Biochemist: The target is the His-Xaa-Ser system protein HxsD from Kosakonia: MNYINRISSNPWDYTLYQIIDGGFVLKVIFSEGVYKVDIERYFLFAADEIIKPLDAEYMKVLLESIRCDYARFQSQEITKESVSDWLCYCG

The starting binder is a nanobody, numbered sequentially: QVQLQESGGGLVQAGGSLRLSCVASGRTSGLYSTVWFRQAPGKERKFVAAIIDGRIFYAESVKGRFTISRDNAKNTVHLQMNSLKPEDTAVYYCHSNDRELRRAYWGKGTQVTVSS

Computed backbone of the complex, before any changes:
Amino acid sequence: MNYINRISSNPWDYTLYQIIDGGFVLKVIFSEGVYKVDIERYFLFAADEIIKPLDAEYMKVLLESIRCDYARFQSQEITKESVSDWLCYCG
Amino acid sequence: QVQLQESGGGLVQAGGSLRLSCVASGRTSGLYSTVWFRQAPGKERKFVAAIIDGRIFYAESVKGRFTISRDNAKNTVHLQMNSLKPEDTAVYYCHSNDRELRRAYWGKGTQVTVSS
């Protein structure tokens, strides 16, 4: 039984997980610096903060907002370790 | 370097209230989040509520009945649980993330039992 389920993704871009009986965790890939190093960042969202989780255009706009204005979303960022713990419980 | 301890669990009749506490001790300056999970007998742990840099999140099953809050002076996060139902029976765990060390910590859990 999964505690957190993958429900949409775009390779090299993002992965959206739905928390059973809860909100979402959104993994976003950032490319930073001259060396184009990919960085994975994870964000917690309330259930009502992602209205169209299966709509590609909706997700594209959300991802642009996160990448362009990271500071606004930093308060809801969670560690990769926390997500790994949650994935371990869900299998 | 961080220890989390839950308290406030117990036996309560349906419709009653309990207030859980998660007290953090040790090197707490890097902690920025506290998340409550619960685990019913024979089930997986489920998200209940979170407070992350002041933003608050609830599972739909507890929204309107549970309230999470933080007392920074005491390094304590509370979960006020009202209108309790037998379905709320579980071990409740708190979980915190450290931004600086990039580590997560779990408490040992506190039992909540809601009788009909």

Structural biologist: All structures and outcomes here come from computation, not experiment.

Biochemist: Can N97K+R103K be regarded as beneficial for engaging the target?

Structural biologist: No, it is predicted to be detrimental. In CDR3, N97 hydrogen-bonds to target T79 and S82, while R103 only grazes target E81. The mutant has no reliable pose, and neither substitution can be blamed individually.

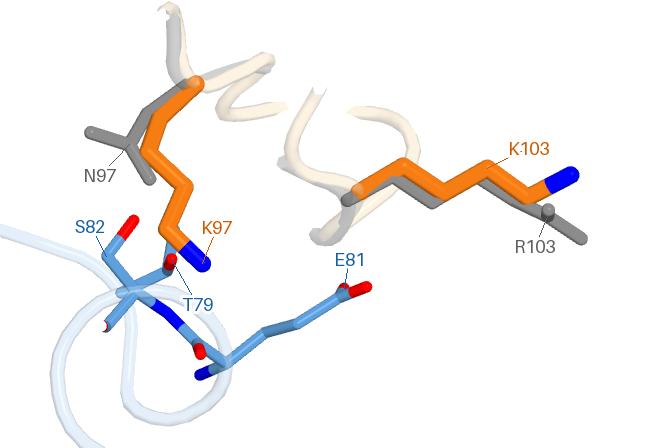
N97K+R103K overlaid on the earlier pose near target T79, E81 and S82, with old side chains gray, new ones orange and target residues blue. Dashes in these pictures mark polar contacts in a single prediction; only those that persist from model to model count as bonds in the text.

Biochemist: Describe the change in predicted affinity from F57W.

Structural biologist: Predicted affinity falls. F57 in CDR2 rests against target L44, F45 and A46. Tryptophan is also aromatic, yet the mutant's placement is uncertain, leaving no contacts to explain the loss.

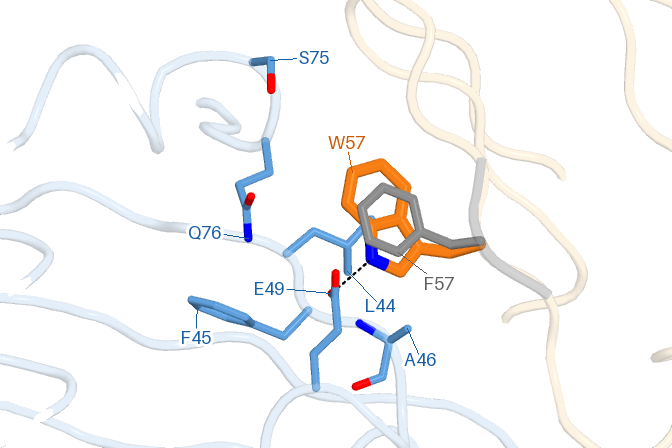
F57W beside target L44, F45 and A46.

Biochemist: What verdict would you give R55L?

Structural biologist: Unfavourable; modelled binding goes down. R55 in CDR2 forms a salt bridge with target E49 and a hydrogen bond to Q76. Leucine can make neither, which may contribute, though no dependable pose emerges.

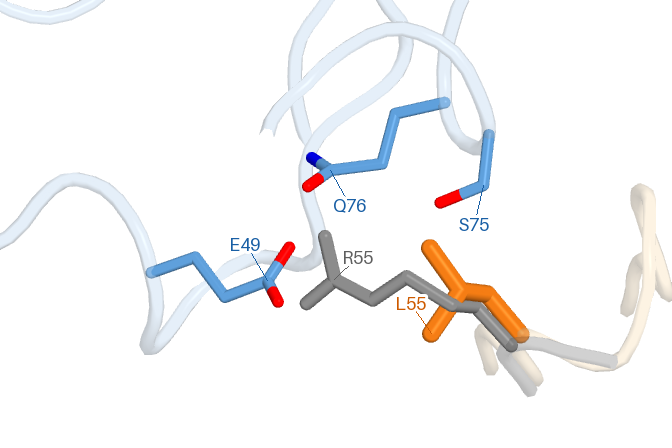
R55L near target E49, S75 and Q76.

Biochemist: Does N97R make the binder stickier?

Structural biologist: No, it is predicted to be less sticky, again without a settled pose. A long, positive side chain probably suits target T79 and S82 less well than the compact asparagine.

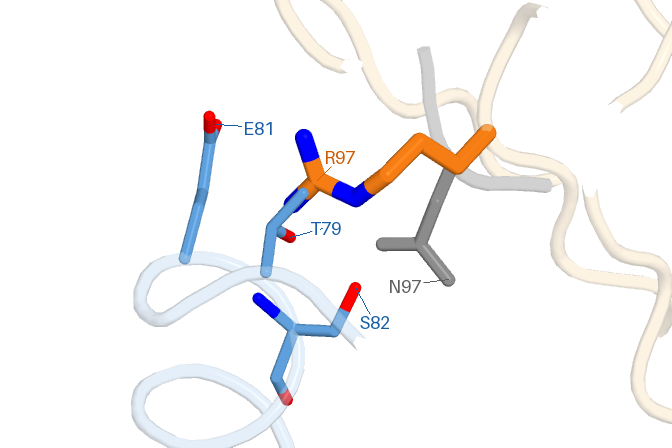
N97R overlaid on the earlier pose near target T79, E81 and S82.

Biochemist: If N97D were built, would it beat the parent sequence?

Structural biologist: Most likely, yes, by a large predicted margin. Aspartate keeps the hydrogen bonds to target T79 and S82 and adds one to the T79 backbone. A short carboxylate seems well suited to accepting these bonds. Binder H95 also gains a hydrogen bond to target D85, while binder Y32 trades the backbones of target E77 and T79 for that of Q74. N97D joins the parent sequence.

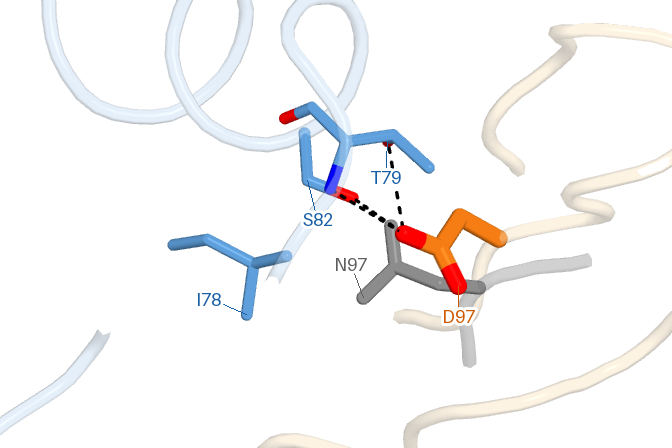
N97D beside target I78, T79 and S82.

Biochemist: Can R55T+F57W be considered beneficial?

Structural biologist: No, it is predicted to be inconsequential. Threonine gives up arginine's bonds to target E49 and Q76 and merely brushes S75. Tryptophan keeps the contacts with target L44, F45 and A46 and reaches Q76, while the binder's framework picks up target Y3 and C90. Gains may offset losses, but the parent sequence stays.

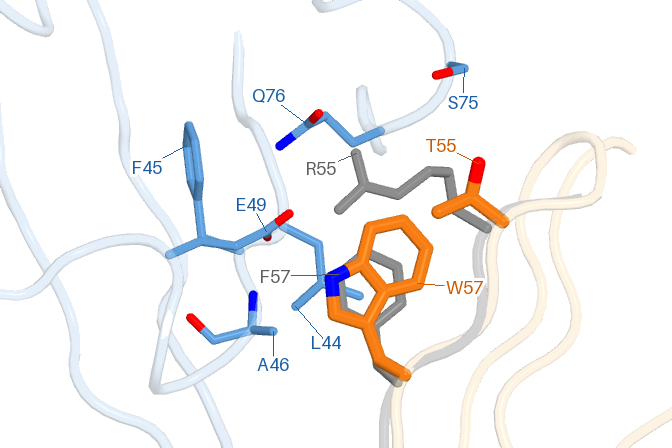
R55T+F57W near target L44, F45, A46, E49 and Q76.

Biochemist: How does predicted affinity change with H95N?

Structural biologist: It falls sharply. H95 in CDR3 lies against target S82, D85 and W86 and hydrogen-bonds to D85. The mutant cannot be placed reliably; asparagine is polar too, but may be too small to replace the ring.

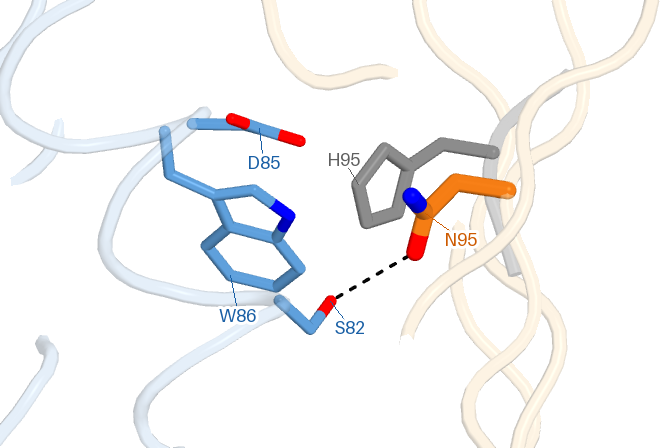
H95N near target S82, D85 and W86.

Biochemist: What is your verdict on Y32N?

Structural biologist: Favourable; computed binding goes up. This CDR1 residue shifts its hydrogen bond from the backbone of target Q74 to that of E77. Binder F37 and E44 gain contact with target C90, and binder R45 bonds backbone to backbone with target Y89, although F37 leaves target Y3. The smaller side chain may let the framework settle better. Y32N is carried forward.

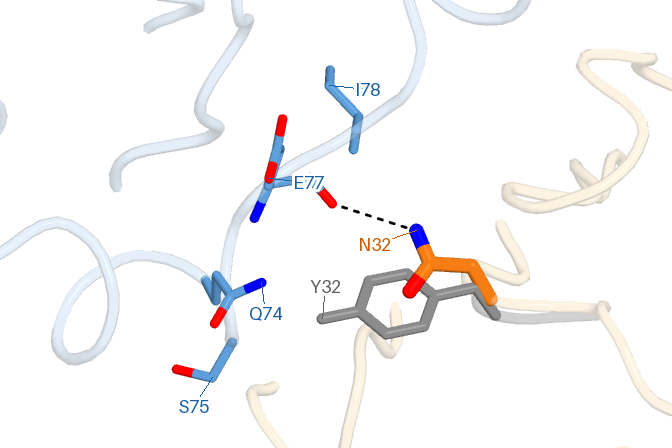
Y32N beside target Q74, S75, E77 and I78.

Biochemist: Is the binder stickier with D53N+R99N?

Structural biologist: No, less sticky in the prediction. Position 53 in CDR2 touches target S75 either way. R99 in CDR3 has a salt bridge and a backbone hydrogen bond with target E77, whereas asparagine only skims T79. The framework's new contacts with target Y89 and C90 also vanish. Position 99 looks the likelier cause, but is not isolated.

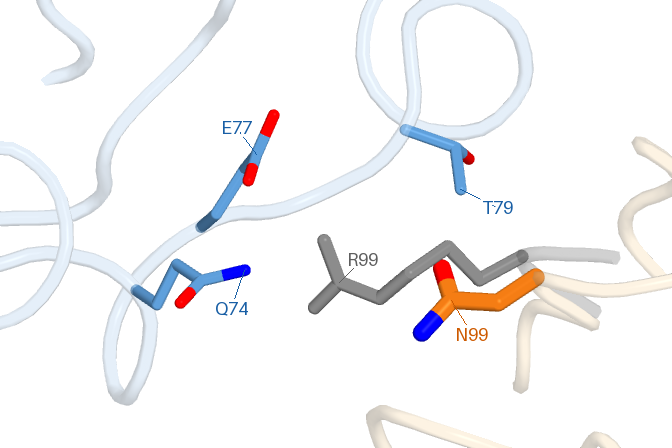
R99N near target Q74, E77 and T79.

Biochemist: Assuming I52Y were built, would it outdo the parent sequence?

Structural biologist: Probably not; it is expected to fall far short. I52 in CDR2 sits against target L44, Q76 and I78. Tyrosine exchanges I78 for S75, and the framework gains contacts with target Y3 and I20 but loses C90 and the backbone bond to Y89. The bulky ring may shift the whole binder.

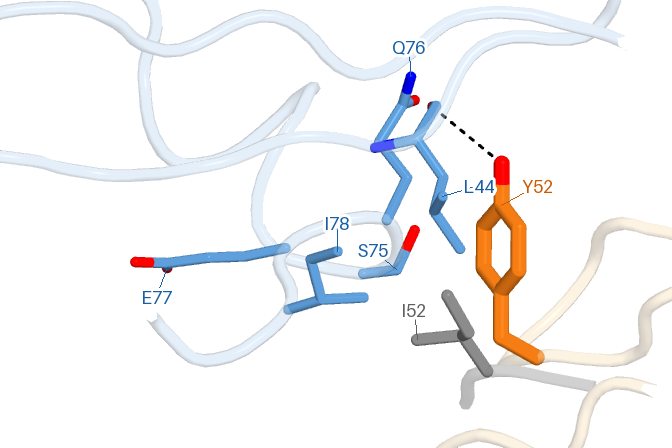
I52Y among target L44, S75, Q76 and I78.

Biochemist: Can F57W+R99L be regarded as beneficial?

Structural biologist: Yes, it is predicted to be beneficial. Tryptophan again extends the contact with target L44, F45 and A46 to Q76. Leucine surrenders arginine's bonds to target E77 but lies along E77, I78 and T79. Broader packing plausibly compensates, even though binder I52 and D53 lose some contacts. The credit cannot be divided, and both enter the parent sequence.

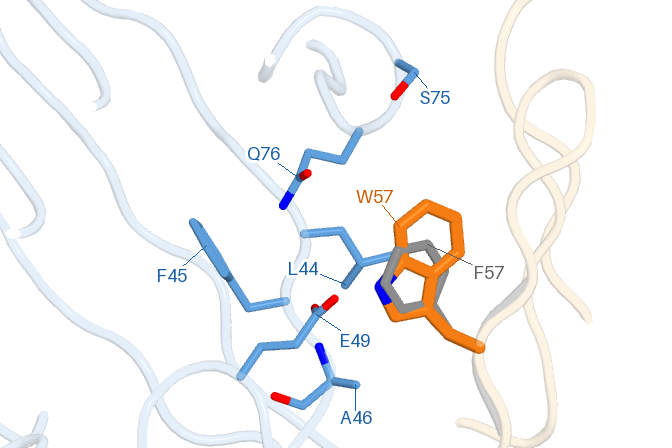
F57W beside target L44, F45, A46 and Q76.

Biochemist: Describe what R103K alone does to predicted affinity.

Structural biologist: It holds steady. Both side chains are positive and hardly reach target T79 and E81, so the parent sequence is unchanged. This suggests N97K caused the earlier pair's loss, although the background differs.

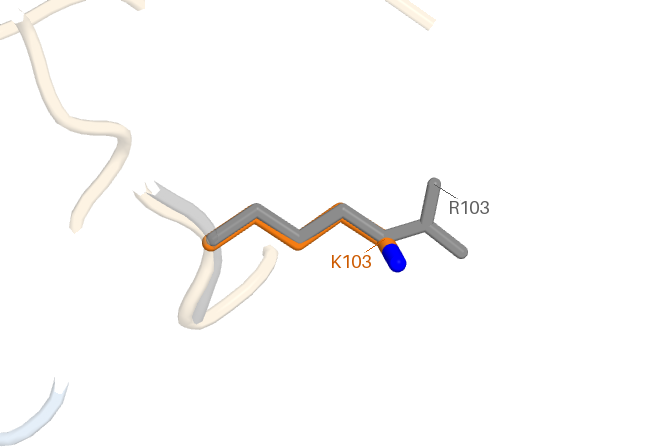
R103K, with no target residue close enough to draw.

Biochemist: What verdict would you give Y58T?

Structural biologist: Favourable; predicted binding goes up. Neither residue at this CDR2 position makes lasting contact with the target, but framework K46 gains a salt bridge with target D21. The effect is presumably indirect, and the contacts do not show how it arises. Y58T is kept.

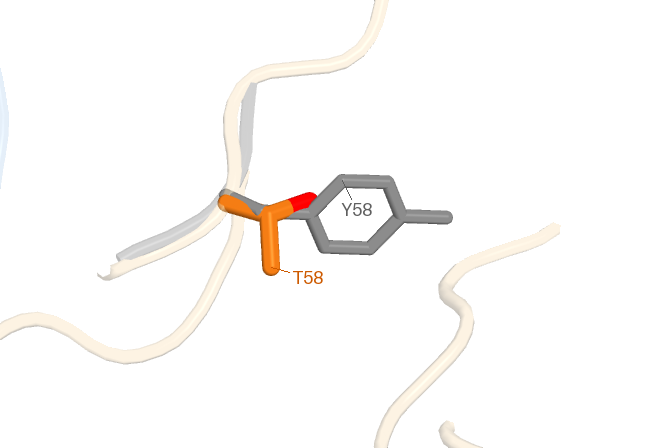
Y58T, with no target residue near enough to show.

Biochemist: Does D97S+L99T make the binder stickier?

Structural biologist: No, it is modelled as far less sticky. Serine keeps the hydrogen bond to target S82 but loses those to T79, and threonine retains little of leucine's packing along target E77 to T79. Binder N32 and I52 lose contacts too. Either substitution could account for the drop.

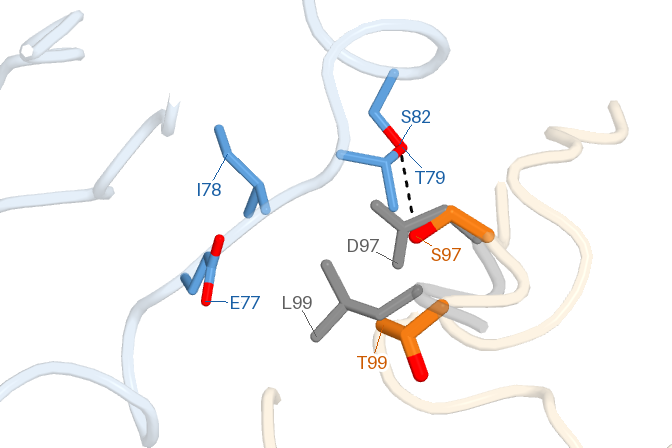
D97S+L99T near target E77, I78, T79 and S82.

Biochemist: If D97E+R102F were made, would it beat the parent sequence?

Structural biologist: Probably not; it is predicted to fall well short, with no trustworthy pose. Glutamate keeps the charge but may be too long for the bonds to target T79 and S82. Phenylalanine cannot replace the salt bridge from R102 in CDR3 to target E81. Their effects cannot be separated.

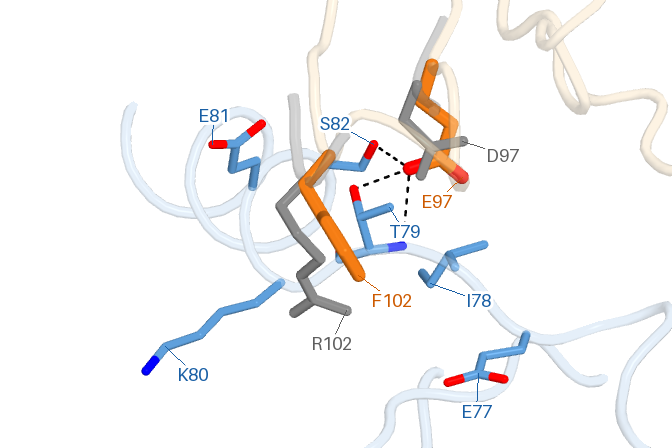
D97E+R102F near target T79, E81 and S82.

Biochemist: Can H95M be considered beneficial?

Structural biologist: No, it is predicted to be strongly detrimental. In this parent sequence, histidine hydrogen-bonds to target D85 and W86 and touches S82. Methionine keeps only the S82 contact, and the framework loses target C90 and the backbone bond to Y89. Together with H95N, this suggests the site needs both a ring and polarity.

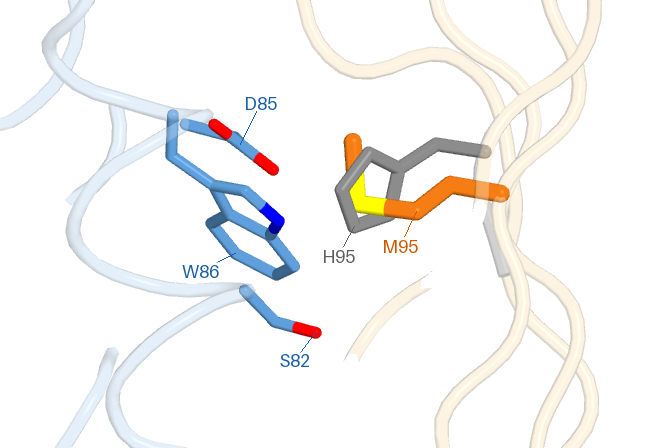
H95M beside target S82, D85 and W86.

Biochemist: Which design is best overall?

Structural biologist: Y32N+F57W+Y58T+N97D+R99L has a confidently modelled interface and far better predicted binding than the start. Its sequence is: QVQLQESGGGLVQAGGSLRLSCVASGRTSGLNSTVWFRQAPGKERKFVAAIIDGRIWTAESVKGRFTISRDNAKNTVHLQMNSLKPEDTAVYYCHSDDLELRRAYWGKGTQVTVSS

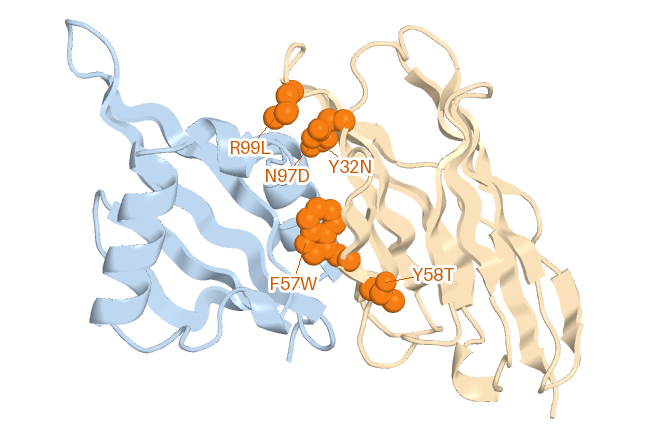
The final complex, with the target pale blue, the binder pale orange and side chains that differ from the start as orange spheres.

Biochemist: What does this target want from a binder?

Structural biologist: The predictions favour a short hydrogen-bond acceptor, aspartate, at binder position 97, facing target T79 and S82, and histidine at 95 against target D85 and W86. They prefer asparagine to tyrosine at 32, by the target E77 backbone, and threonine to tyrosine at 58. Tryptophan at 57, over target L44 to A46, works when paired with leucine at 99, along target E77 to T79, though alone it hurts the starting design.

The best model also has salt bridges from binder K46, R55 and R102 to target D21, E49 and E81 respectively, and framework contacts with target W86, Y89 and C90. The predictions argue against long side chains at binder position 97, asparagine or methionine at 95, tyrosine at 52 and leucine at 55.